A patch of protein surface that mixes greasy side chains with acidic ones poses an awkward chemical problem: a binder has to cover the hydrocarbon without stranding the charges away from water. The site here, a largely helical face of a DUF1048 domain-containing protein from Paenibacillus, was such a patch, and the binder was a nanobody. All structures and binding outcomes below were computed, and none was measured.

Target sequence: MTLRDIFEGKKKWRAHVARVKALPREYQTVYAEIQKYLFKAGPAEVTEGNDLLAGILDLFEEGAGMGKGVLEVTGRDVAAFCDDLIKESSL

Starting nanobody: QVQLVESGGGLVQAGGSLRLSCAASGRSILFYAMGWFRQAQGKEREFVATIKRSGGSTYYTNSVKGRFTISRDDATNTVYLQMNSLKPEDTAIYYCAATFLNSNEILTEESQYDYWGQGTQVTVSS

In silico complex, binder last:
């Protein structure tokens, strides 16, 4: 592992965090709930969990850009939204 | 944004079968409920079938129940419409559509869908 690898990984992490913080506040709140939920109930493998979160972030940016509220994107039951995504991702 | 492209349309004799495909790109269909609509010449676009984001629950307009089957393959990012026992009345341009909306609703209204394909022509001759 080189210094370049360390900086590149840290740069990607900071970019992800910046994207989350650029979301409308209601989206940030639900994103934080999703992170907690996936930590407890989500896939055992860290990379699979990170892939789900990346996809959800993309989706939230799309919904926010269209002027939709966060619950229009997830549905009113956010845990059910997560369960659906976990179930489908396990092929 | 998700992009949708329909294929599999064509000319078929009454009583025949066709399978339409809707290839999605740009985003996984895992995040969407999916639907098929159709528009006959000179008519408004009408609901045909819808399938939820997960669980695979489906709903059909009455005129196609028992003849058409909607399905999704999230691994290949594709939605299908298997059309059996085709009738001349099924002649239309068929559109694939996608929406974020809550999977508990029955998504039969055109205005509920956010993303649309360009359509594929199905012609059923007598």
């Amino acid at each position: 592992m080189t210094l370049r690898d360390i900086f590149e990984g840290k740069k990607k992490w900071r970019a992800h965090v910046a994207r989350v913080k650029a979301l409308p506040r209601e989206y940030q709140t639900v994103y934080a709930e999703i992170q907690k939920y996936l930590f407890k109930a989500g896939p055992a493998e860290v990379t699979e969990g990170n892939d789900l979160l990346a996809g959800i972030l993309d989706l939230f940016e799309e919904g926010a850009g269209m002027g939709k509220g966060v619950l229009e994107v997830t549905g009113r039951d956010v845990a059910a939204f997560c369960d659906d995504l976990i179930k489908e991702s396990s092929l | 944004q998700v992009q949708l492209v329909e294929s599999g349309g064509g000319l078929v004799q009454a009583g025949g079968s066709l399978r339409l495909s809707c290839a999605a790109s740009g985003r996984s269909i895992l995040f969407y409920a999916m639907g098929w609509f159709r528009q006959a010449q000179g008519k408004e676009r009408e609901f045909v079938a819808t399938i939820k984001r997960s669980g695979g629950s489906t709903y059909y307009t009455n005129s196609v129940k028992g003849r058409f089957t909607i399905s999704r393959d999230d691994a290949t990012n594709t939605v299908y419409l298997q059309m059996n026992s085709l009738k001349p009345e099924d002649t239309a341009i068929y559109y694939c559509a996608a929406t974020f909306l809550n999977s508990n609703e029955i998504l039969t209204e055109e205005s509920q869908y956010d993303y649309w394909g360009q359509g594929t022509q199905v012609t059923v001759s007598s």

Residues are numbered sequentially along each chain, without an antibody numbering scheme. In the starting model, the binder's Phe31 and Phe100 lay against target residues including Leu59, while its Arg27, Tyr32 and Tyr115 made polar contacts with target Glu62. A script chose the substitutions, all in the binder, and each trial was compared with the working design, the best one so far.

In trial 1, with Arg27 to Tyr and Arg53 to Lys, predicted binding dropped. Arg27, in CDR1, had formed a salt bridge with target Glu62, and Arg53, in CDR2, had hydrogen-bonded to the target backbone at Val73 and Thr74. Tyrosine has no positive charge and lysine offers fewer hydrogen-bond donors, but the variant could not be placed reliably, so either might have been responsible.

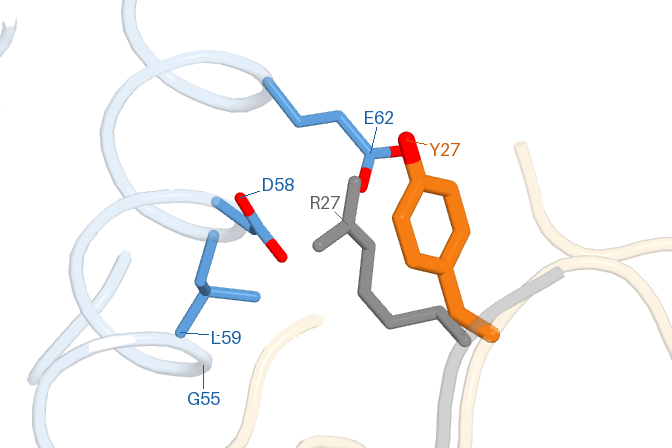
Arg27 to Tyr near target Asp58, Leu59 and Glu62, with the old side chain gray, the new one orange and target residues blue. In every panel, a dashed line is a polar contact in that particular model; the text goes by what most predictions agree on, which may be fewer bonds.

Trial 2, Tyr32 to Gln with Ser54 to Ala, left expected binding about unchanged. The old residues' hydrogen bonds to target Glu62 and Asp84 disappeared, leaving Gln32 against target Leu59 and Ala54 against Glu88. New contacts may have compensated, including a salt bridge from binder Arg53 to Asp84. The working design stayed as it was.

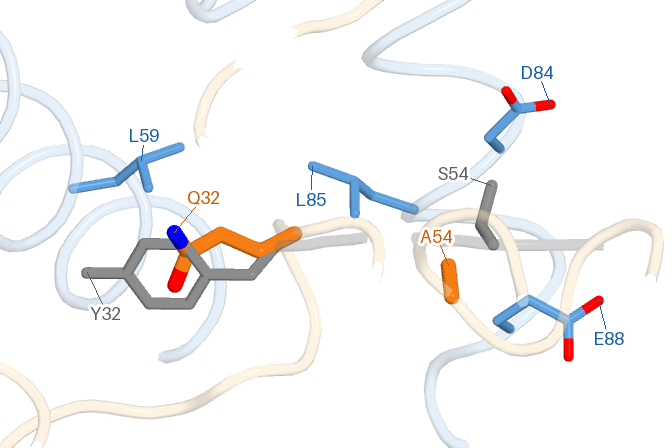
Ser54 to Ala and Tyr32 to Gln near target Leu59, Asp84 and Glu88, with the old binder laid onto the new pose.

In trial 3, Leu30 to Arg was predicted to preserve affinity. This CDR1 leucine had rested on target Leu85 and Glu88, whereas arginine hydrogen-bonded to the backbone of Leu85. Binder Arg27 also gained a salt bridge with target Asp58. Packing was apparently traded evenly for polar contacts, and the substitution was not kept.

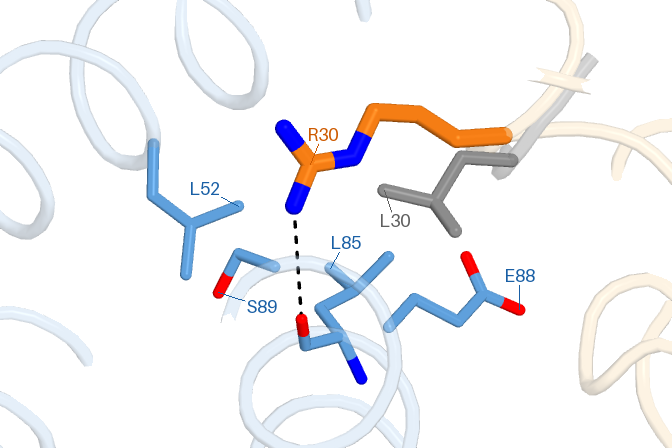
Leu30 to Arg near target Leu85, Glu88 and Ser89.

Swapping binder Gly55 to His in trial 4 gave an equally good predicted binder. The CDR2 glycine had only grazed target Glu88, and histidine leaned on target Lys87. A contact at the rim, probably still exposed to water, seemed to be worth little.

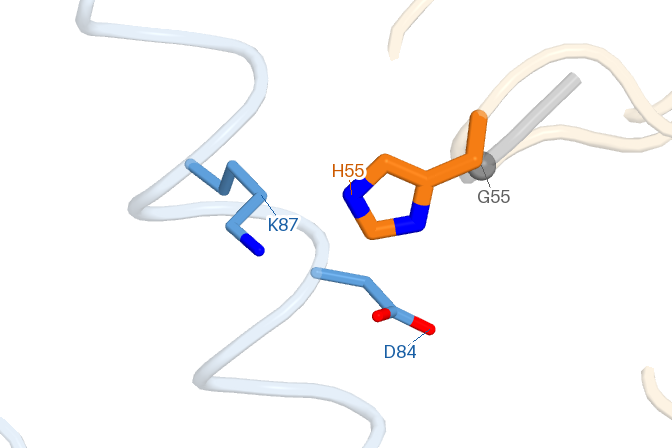
Binder Gly55 to His near target Asp84 and Lys87.

Trial 5, Ser54 to Ala with Phe100 to Trp, seemed to do little to modelled binding. Alanine stayed against target Asp84 and Glu88 without serine's hydrogen bond. In CDR3, tryptophan covered the same target Leu59, Gly63, Met66, Lys68 and Val73 as phenylalanine, though not Glu62. The surface evidently accommodated a larger ring, but neither substitution was adopted.

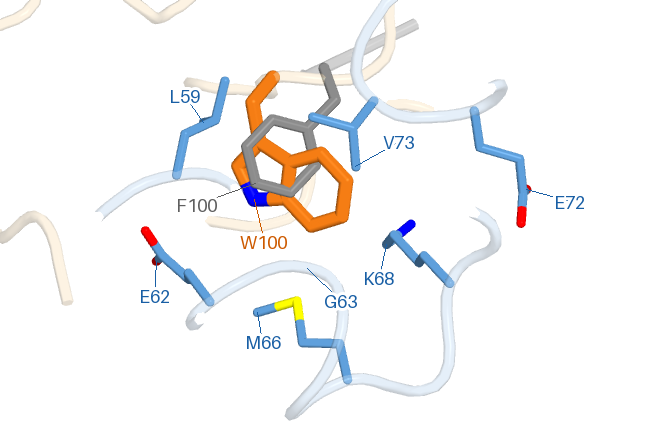
Phe100 to Trp among target Leu59, Gly63, Met66, Lys68 and Val73.

With Leu30 to Ile and Ser103 to Thr in trial 6, the predicted interaction was undisturbed. Isoleucine kept leucine's contact with target Glu88 but lost Leu85. Ser103, in CDR3, had merely brushed target Asp84, and threonine found no lasting partner. These modest changes of shape left the working design in place.

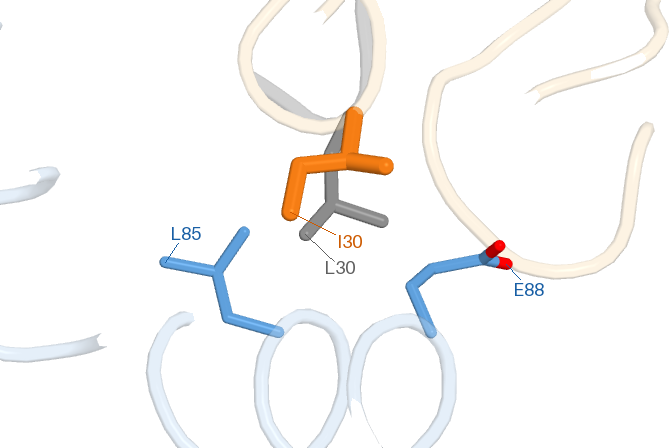
Leu30 to Ile beside target Leu85 and Glu88.

In trial 7, given binder Gly55 to Arg, predicted binding stayed level. Where glycine had skimmed target Glu88, arginine put a positive charge near target Lys87, and binder Arg27 slipped off target Asp58. Long, flexible side chains can turn toward water, which may have softened the repulsion.

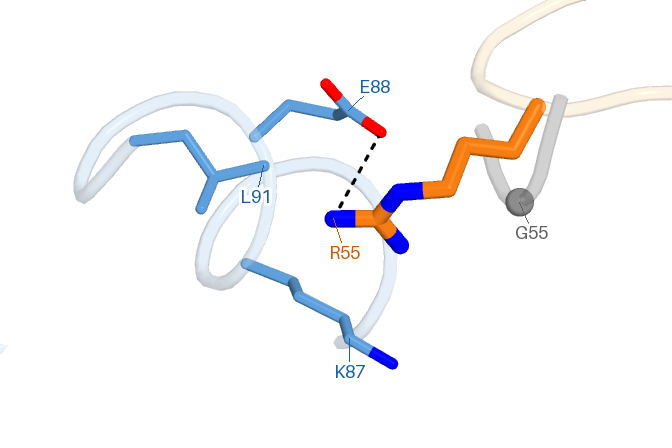
Binder Gly55 to Arg near target Lys87 and Glu88.

Trial 8, Phe31 to Glu with Asn102 to Glu, was expected to weaken binding greatly. Phe31 had covered the target's Gly55, Leu59 and Leu85, and Asn102 had touched its Gly75. No dependable pose emerged. Replacing a ring on a greasy patch with a carboxylate was plausibly costly, as was adding negative charge near an acidic surface, but the two effects could not be separated.

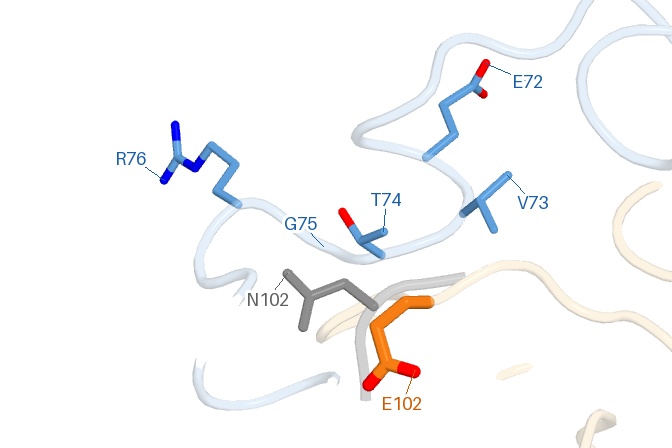
Asn102 to Glu beside the target stretch from Glu72 to Arg76.

In trial 9, binder Gly55 to Ser with Phe100 to Tyr was predicted to reduce affinity. The bound arrangement was uncertain. Position 55, at the edge near target Glu88, had accepted larger residues, so suspicion fell on tyrosine, whose hydroxyl may have lacked a partner around target Leu59 and Val73. Neither substitution was tested alone.

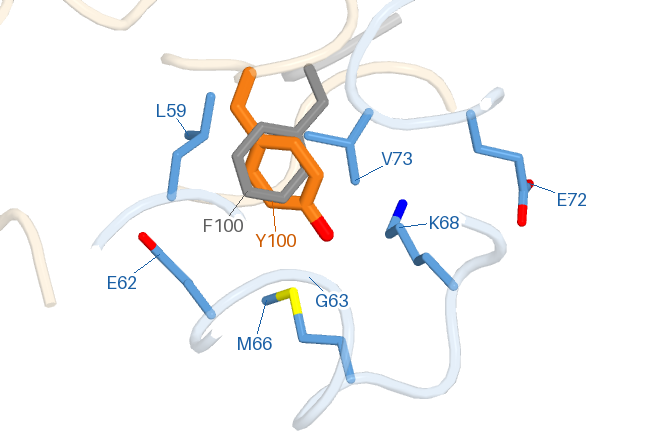
Phe100 to Tyr among target Leu59, Glu62, Met66 and Val73.

Swapping Ser54 to Tyr and Phe100 to Glu in trial 10 left a much weaker predicted binder. Again there was no trustworthy pose. Glutamate would have replaced phenylalanine's broad packing with a negative charge near target Glu62, while tyrosine might have crowded the spot where serine bonded to target Asp84.

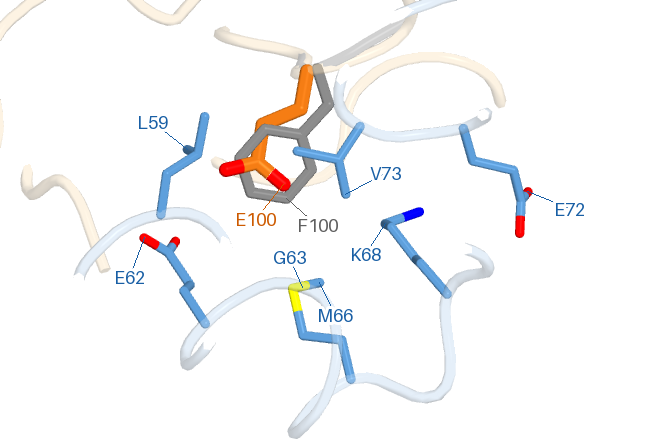
Phe100 to Glu near target Leu59, Glu62 and Val73, with the variant laid onto the earlier design's pose.

Trial 11, Ser103 to Pro with Asp114 to Asn, seemed to help predicted binding. Asn114 still lay on target Met66 but gave up aspartate's salt bridge with Lys68, and position 103 shifted its faint contact from target Asp84 to Glu72. Meanwhile binder Leu101 settled on Lys68, and Asn102 formed a backbone-to-backbone hydrogen bond with Glu72. Proline may have stiffened CDR3 in a useful shape, though the credit belonged to the pair. Both entered the working design.

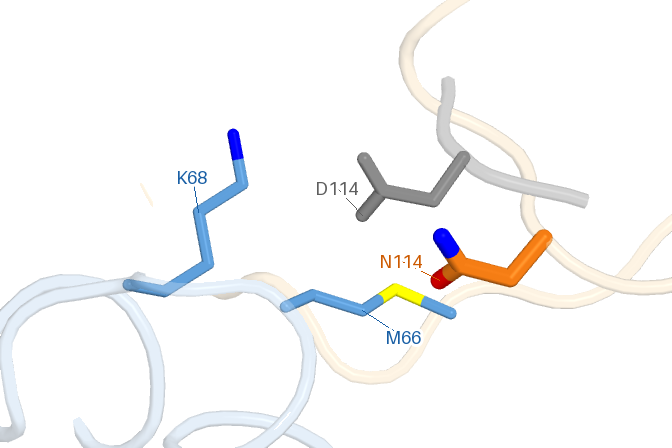
Asp114 to Asn beside target Met66 and Lys68.

With Phe100 to Thr in trial 12, the predicted interaction was undermined. Threonine reached target Leu59 and Glu62 but lost the ring's contacts with Gly63, Met66, Lys68 and Val73. Binder Tyr115 picked up Met66, yet the small side chain probably left too much of this surface uncovered. Phenylalanine stayed.

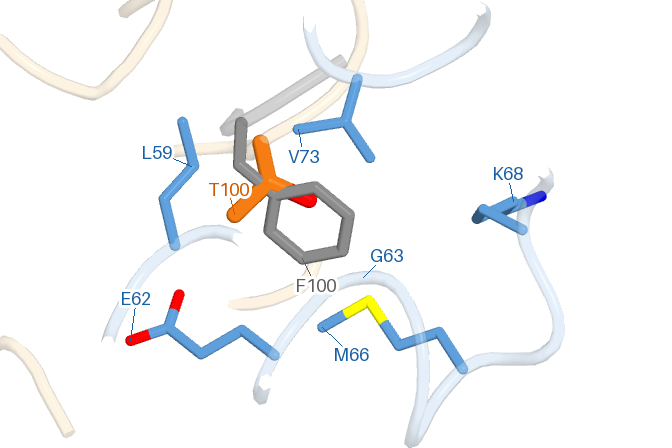
Phe100 to Thr among target Leu59, Glu62, Met66 and Val73.

In trial 13, given Leu30 to Arg and Ser54 to Gly, predicted binding rose. Arginine exchanged leucine's packing for hydrogen bonds to target Ser89 and the backbone of Leu85. Where serine had pressed on target Asp84 and Glu88, glycine's backbone hydrogen-bonded to Glu88, and binder Phe31 gained target Leu52. Arg30 alone had been neutral in an earlier background, so the gain may have needed glycine's flexibility or the altered CDR3. Both substitutions were carried forward.

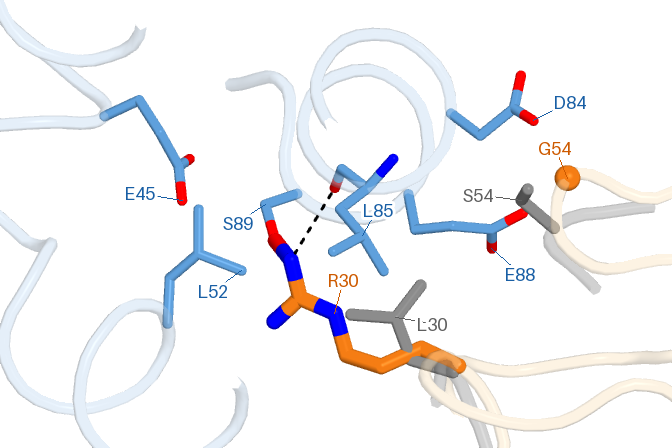
Leu30 to Arg and Ser54 to Gly near target Asp84, Leu85, Glu88 and Ser89.

Trial 14, Arg27 to Lys with Leu101 to Tyr, was expected to weaken binding. Lysine kept the salt bridge with target Glu62 but not arginine's packing on it and Asp58. Tyrosine only skimmed target Lys68 and Glu72, where leucine had sat closely, and binder Asn102 lost its hold on target Thr74. Retaining the charge apparently could not offset a looser fit.

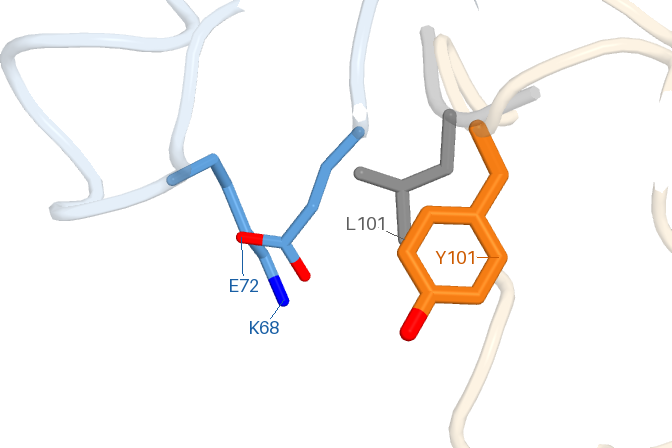
Leu101 to Tyr beside target Lys68 and Glu72.

In trial 15, Phe31 to Ser with Tyr32 to Phe was predicted to reduce affinity sharply. The variant had no convincing pose. Serine removed the ring that had covered the target's Leu52, Gly55 and Leu85, and phenylalanine removed the hydroxyl bonded to its Glu62. Since trial 2 had tolerated losing that bond, the missing ring was the likelier cause.

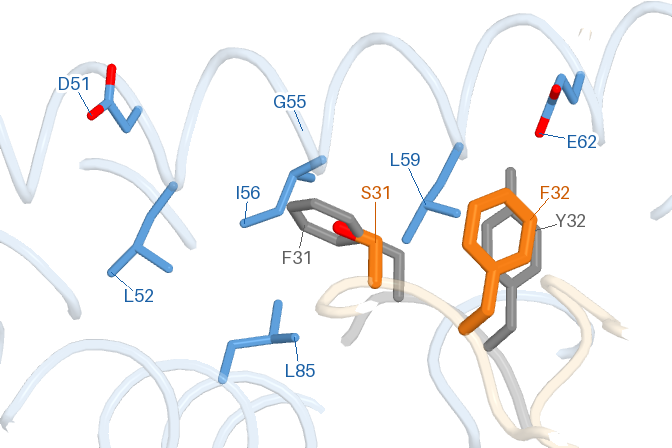
Phe31 to Ser and Tyr32 to Phe near target Leu52, Gly55, Glu62 and Leu85.

Swapping Arg53 to Met in trial 16 gave a stronger predicted binder. Arginine had touched target Phe81 and bonded to the backbone of Val73, whereas methionine lay across Phe81, Asp84 and Leu85. Binder Phe31 regained target Leu59, and Pro103 settled on target Val73 and Thr74, although binder Tyr32 let go of Glu62. A flexible, uncharged side chain seemingly suited this mostly greasy spot, and Met53 joined the working design.

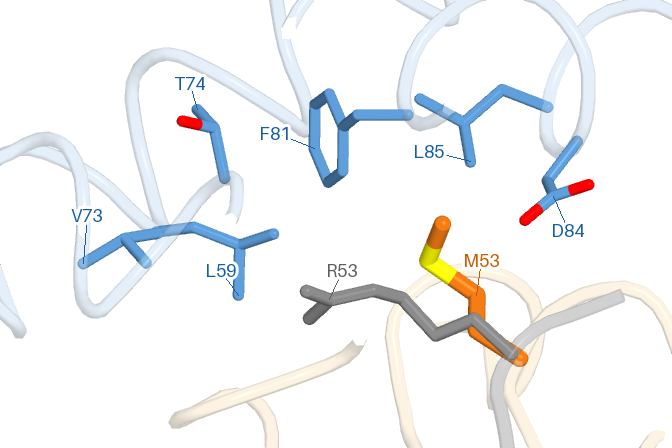
Arg53 to Met near target Val73, Phe81, Asp84 and Leu85.

In trial 17, Asn102 to Gly seemed to hurt predicted binding badly. The backbone hydrogen bond with target Glu72 vanished, leaving only glancing contacts. Binder Leu101 came off target Lys68, and Pro103 off Val73 and Thr74. Glycine can make the same backbone bond, so its extra freedom probably unsettled the loop. New contacts from CDR1 did not make up the loss.

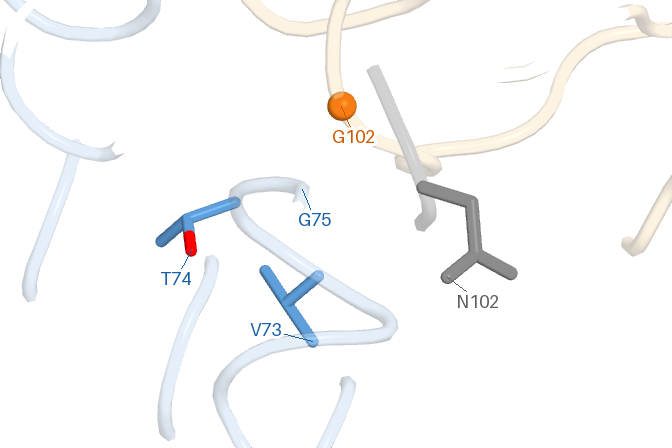
Asn102 to Gly near target Val73, Thr74 and Gly75, with the old binder laid onto the new pose.

With Ala33 to Val and Met53 to Arg in trial 18, the predicted interaction was weakened. Neither residue at position 33 held a contact with the target. Arginine kept target Phe81 but lost Asp84 and Leu85, and binder Pro103 left target Val73 and Thr74. This largely reversed trial 16, pointing toward position 53, though valine may have contributed.

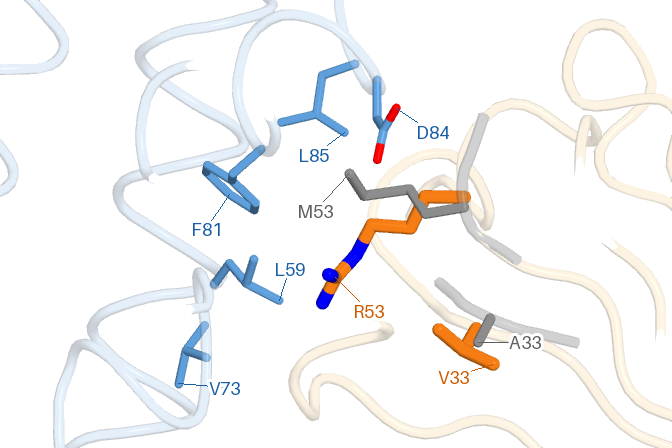
Met53 to Arg and Ala33 to Val, with target Val73, Phe81, Asp84 and Leu85.

In trial 19, given Arg27 to Gln and Tyr32 to Ile, predicted binding dropped steeply. Neutral glutamine lost the salt bridge with target Glu62 and only brushed the surface. Isoleucine, like tyrosine before it, scarcely reached target Leu59. The lost charge pair was the more visible explanation, but it was not isolated.

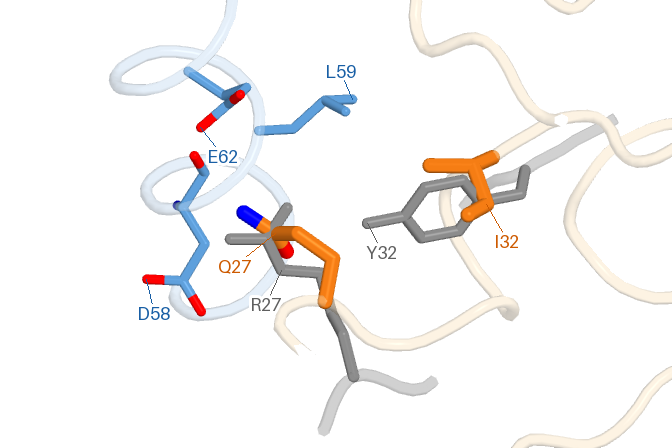
Arg27 to Gln and Tyr32 to Ile near target Asp58, Leu59 and Glu62.

The best design overall came from trial 16 and carried Leu30 to Arg, Arg53 to Met, Ser54 to Gly, Ser103 to Pro and Asp114 to Asn. It was predicted to bind far better than the start, with moderate confidence in its modelled interface.

Final nanobody: QVQLVESGGGLVQAGGSLRLSCAASGRSIRFYAMGWFRQAQGKEREFVATIKMGGGSTYYTNSVKGRFTISRDDATNTVYLQMNSLKPEDTAIYYCAATFLNPNEILTEESQYNYWGQGTQVTVSS

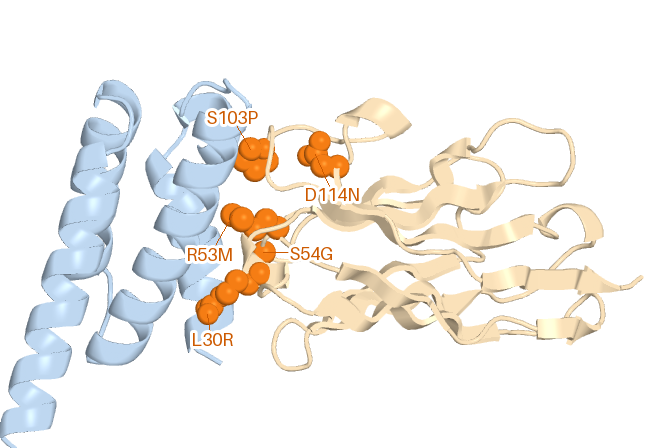
The final complex, with the target pale blue, the binder pale orange and side chains that differ from the start as orange spheres.

The predictions favored a nonpolar core at binder positions 31, 53 and 100: phenylalanine over target Leu52, Leu59 and Leu85, methionine over Phe81 and Leu85, and a large hydrophobic ring over Leu59, Gly63 and Val73. Beside that core, they favored binder Arg27 paired with target Glu62, which also accepted a hydrogen bond from binder Tyr115. In CDR3 they favored Leu101, Asn102 and Pro103 fitted along the target from Lys68 to Gly75, with a backbone hydrogen bond to Glu72. Binder position 55 tolerated added bulk without benefit.

The predictions disfavored small or acidic residues at binder positions 31 and 100, arginine in place of Met53, glycine at 102 and every variant that gave up Arg27. The evidence at 27 and 31 came only from paired substitutions, so it was less firm than that for keeping Met53, Phe100 and Asn102.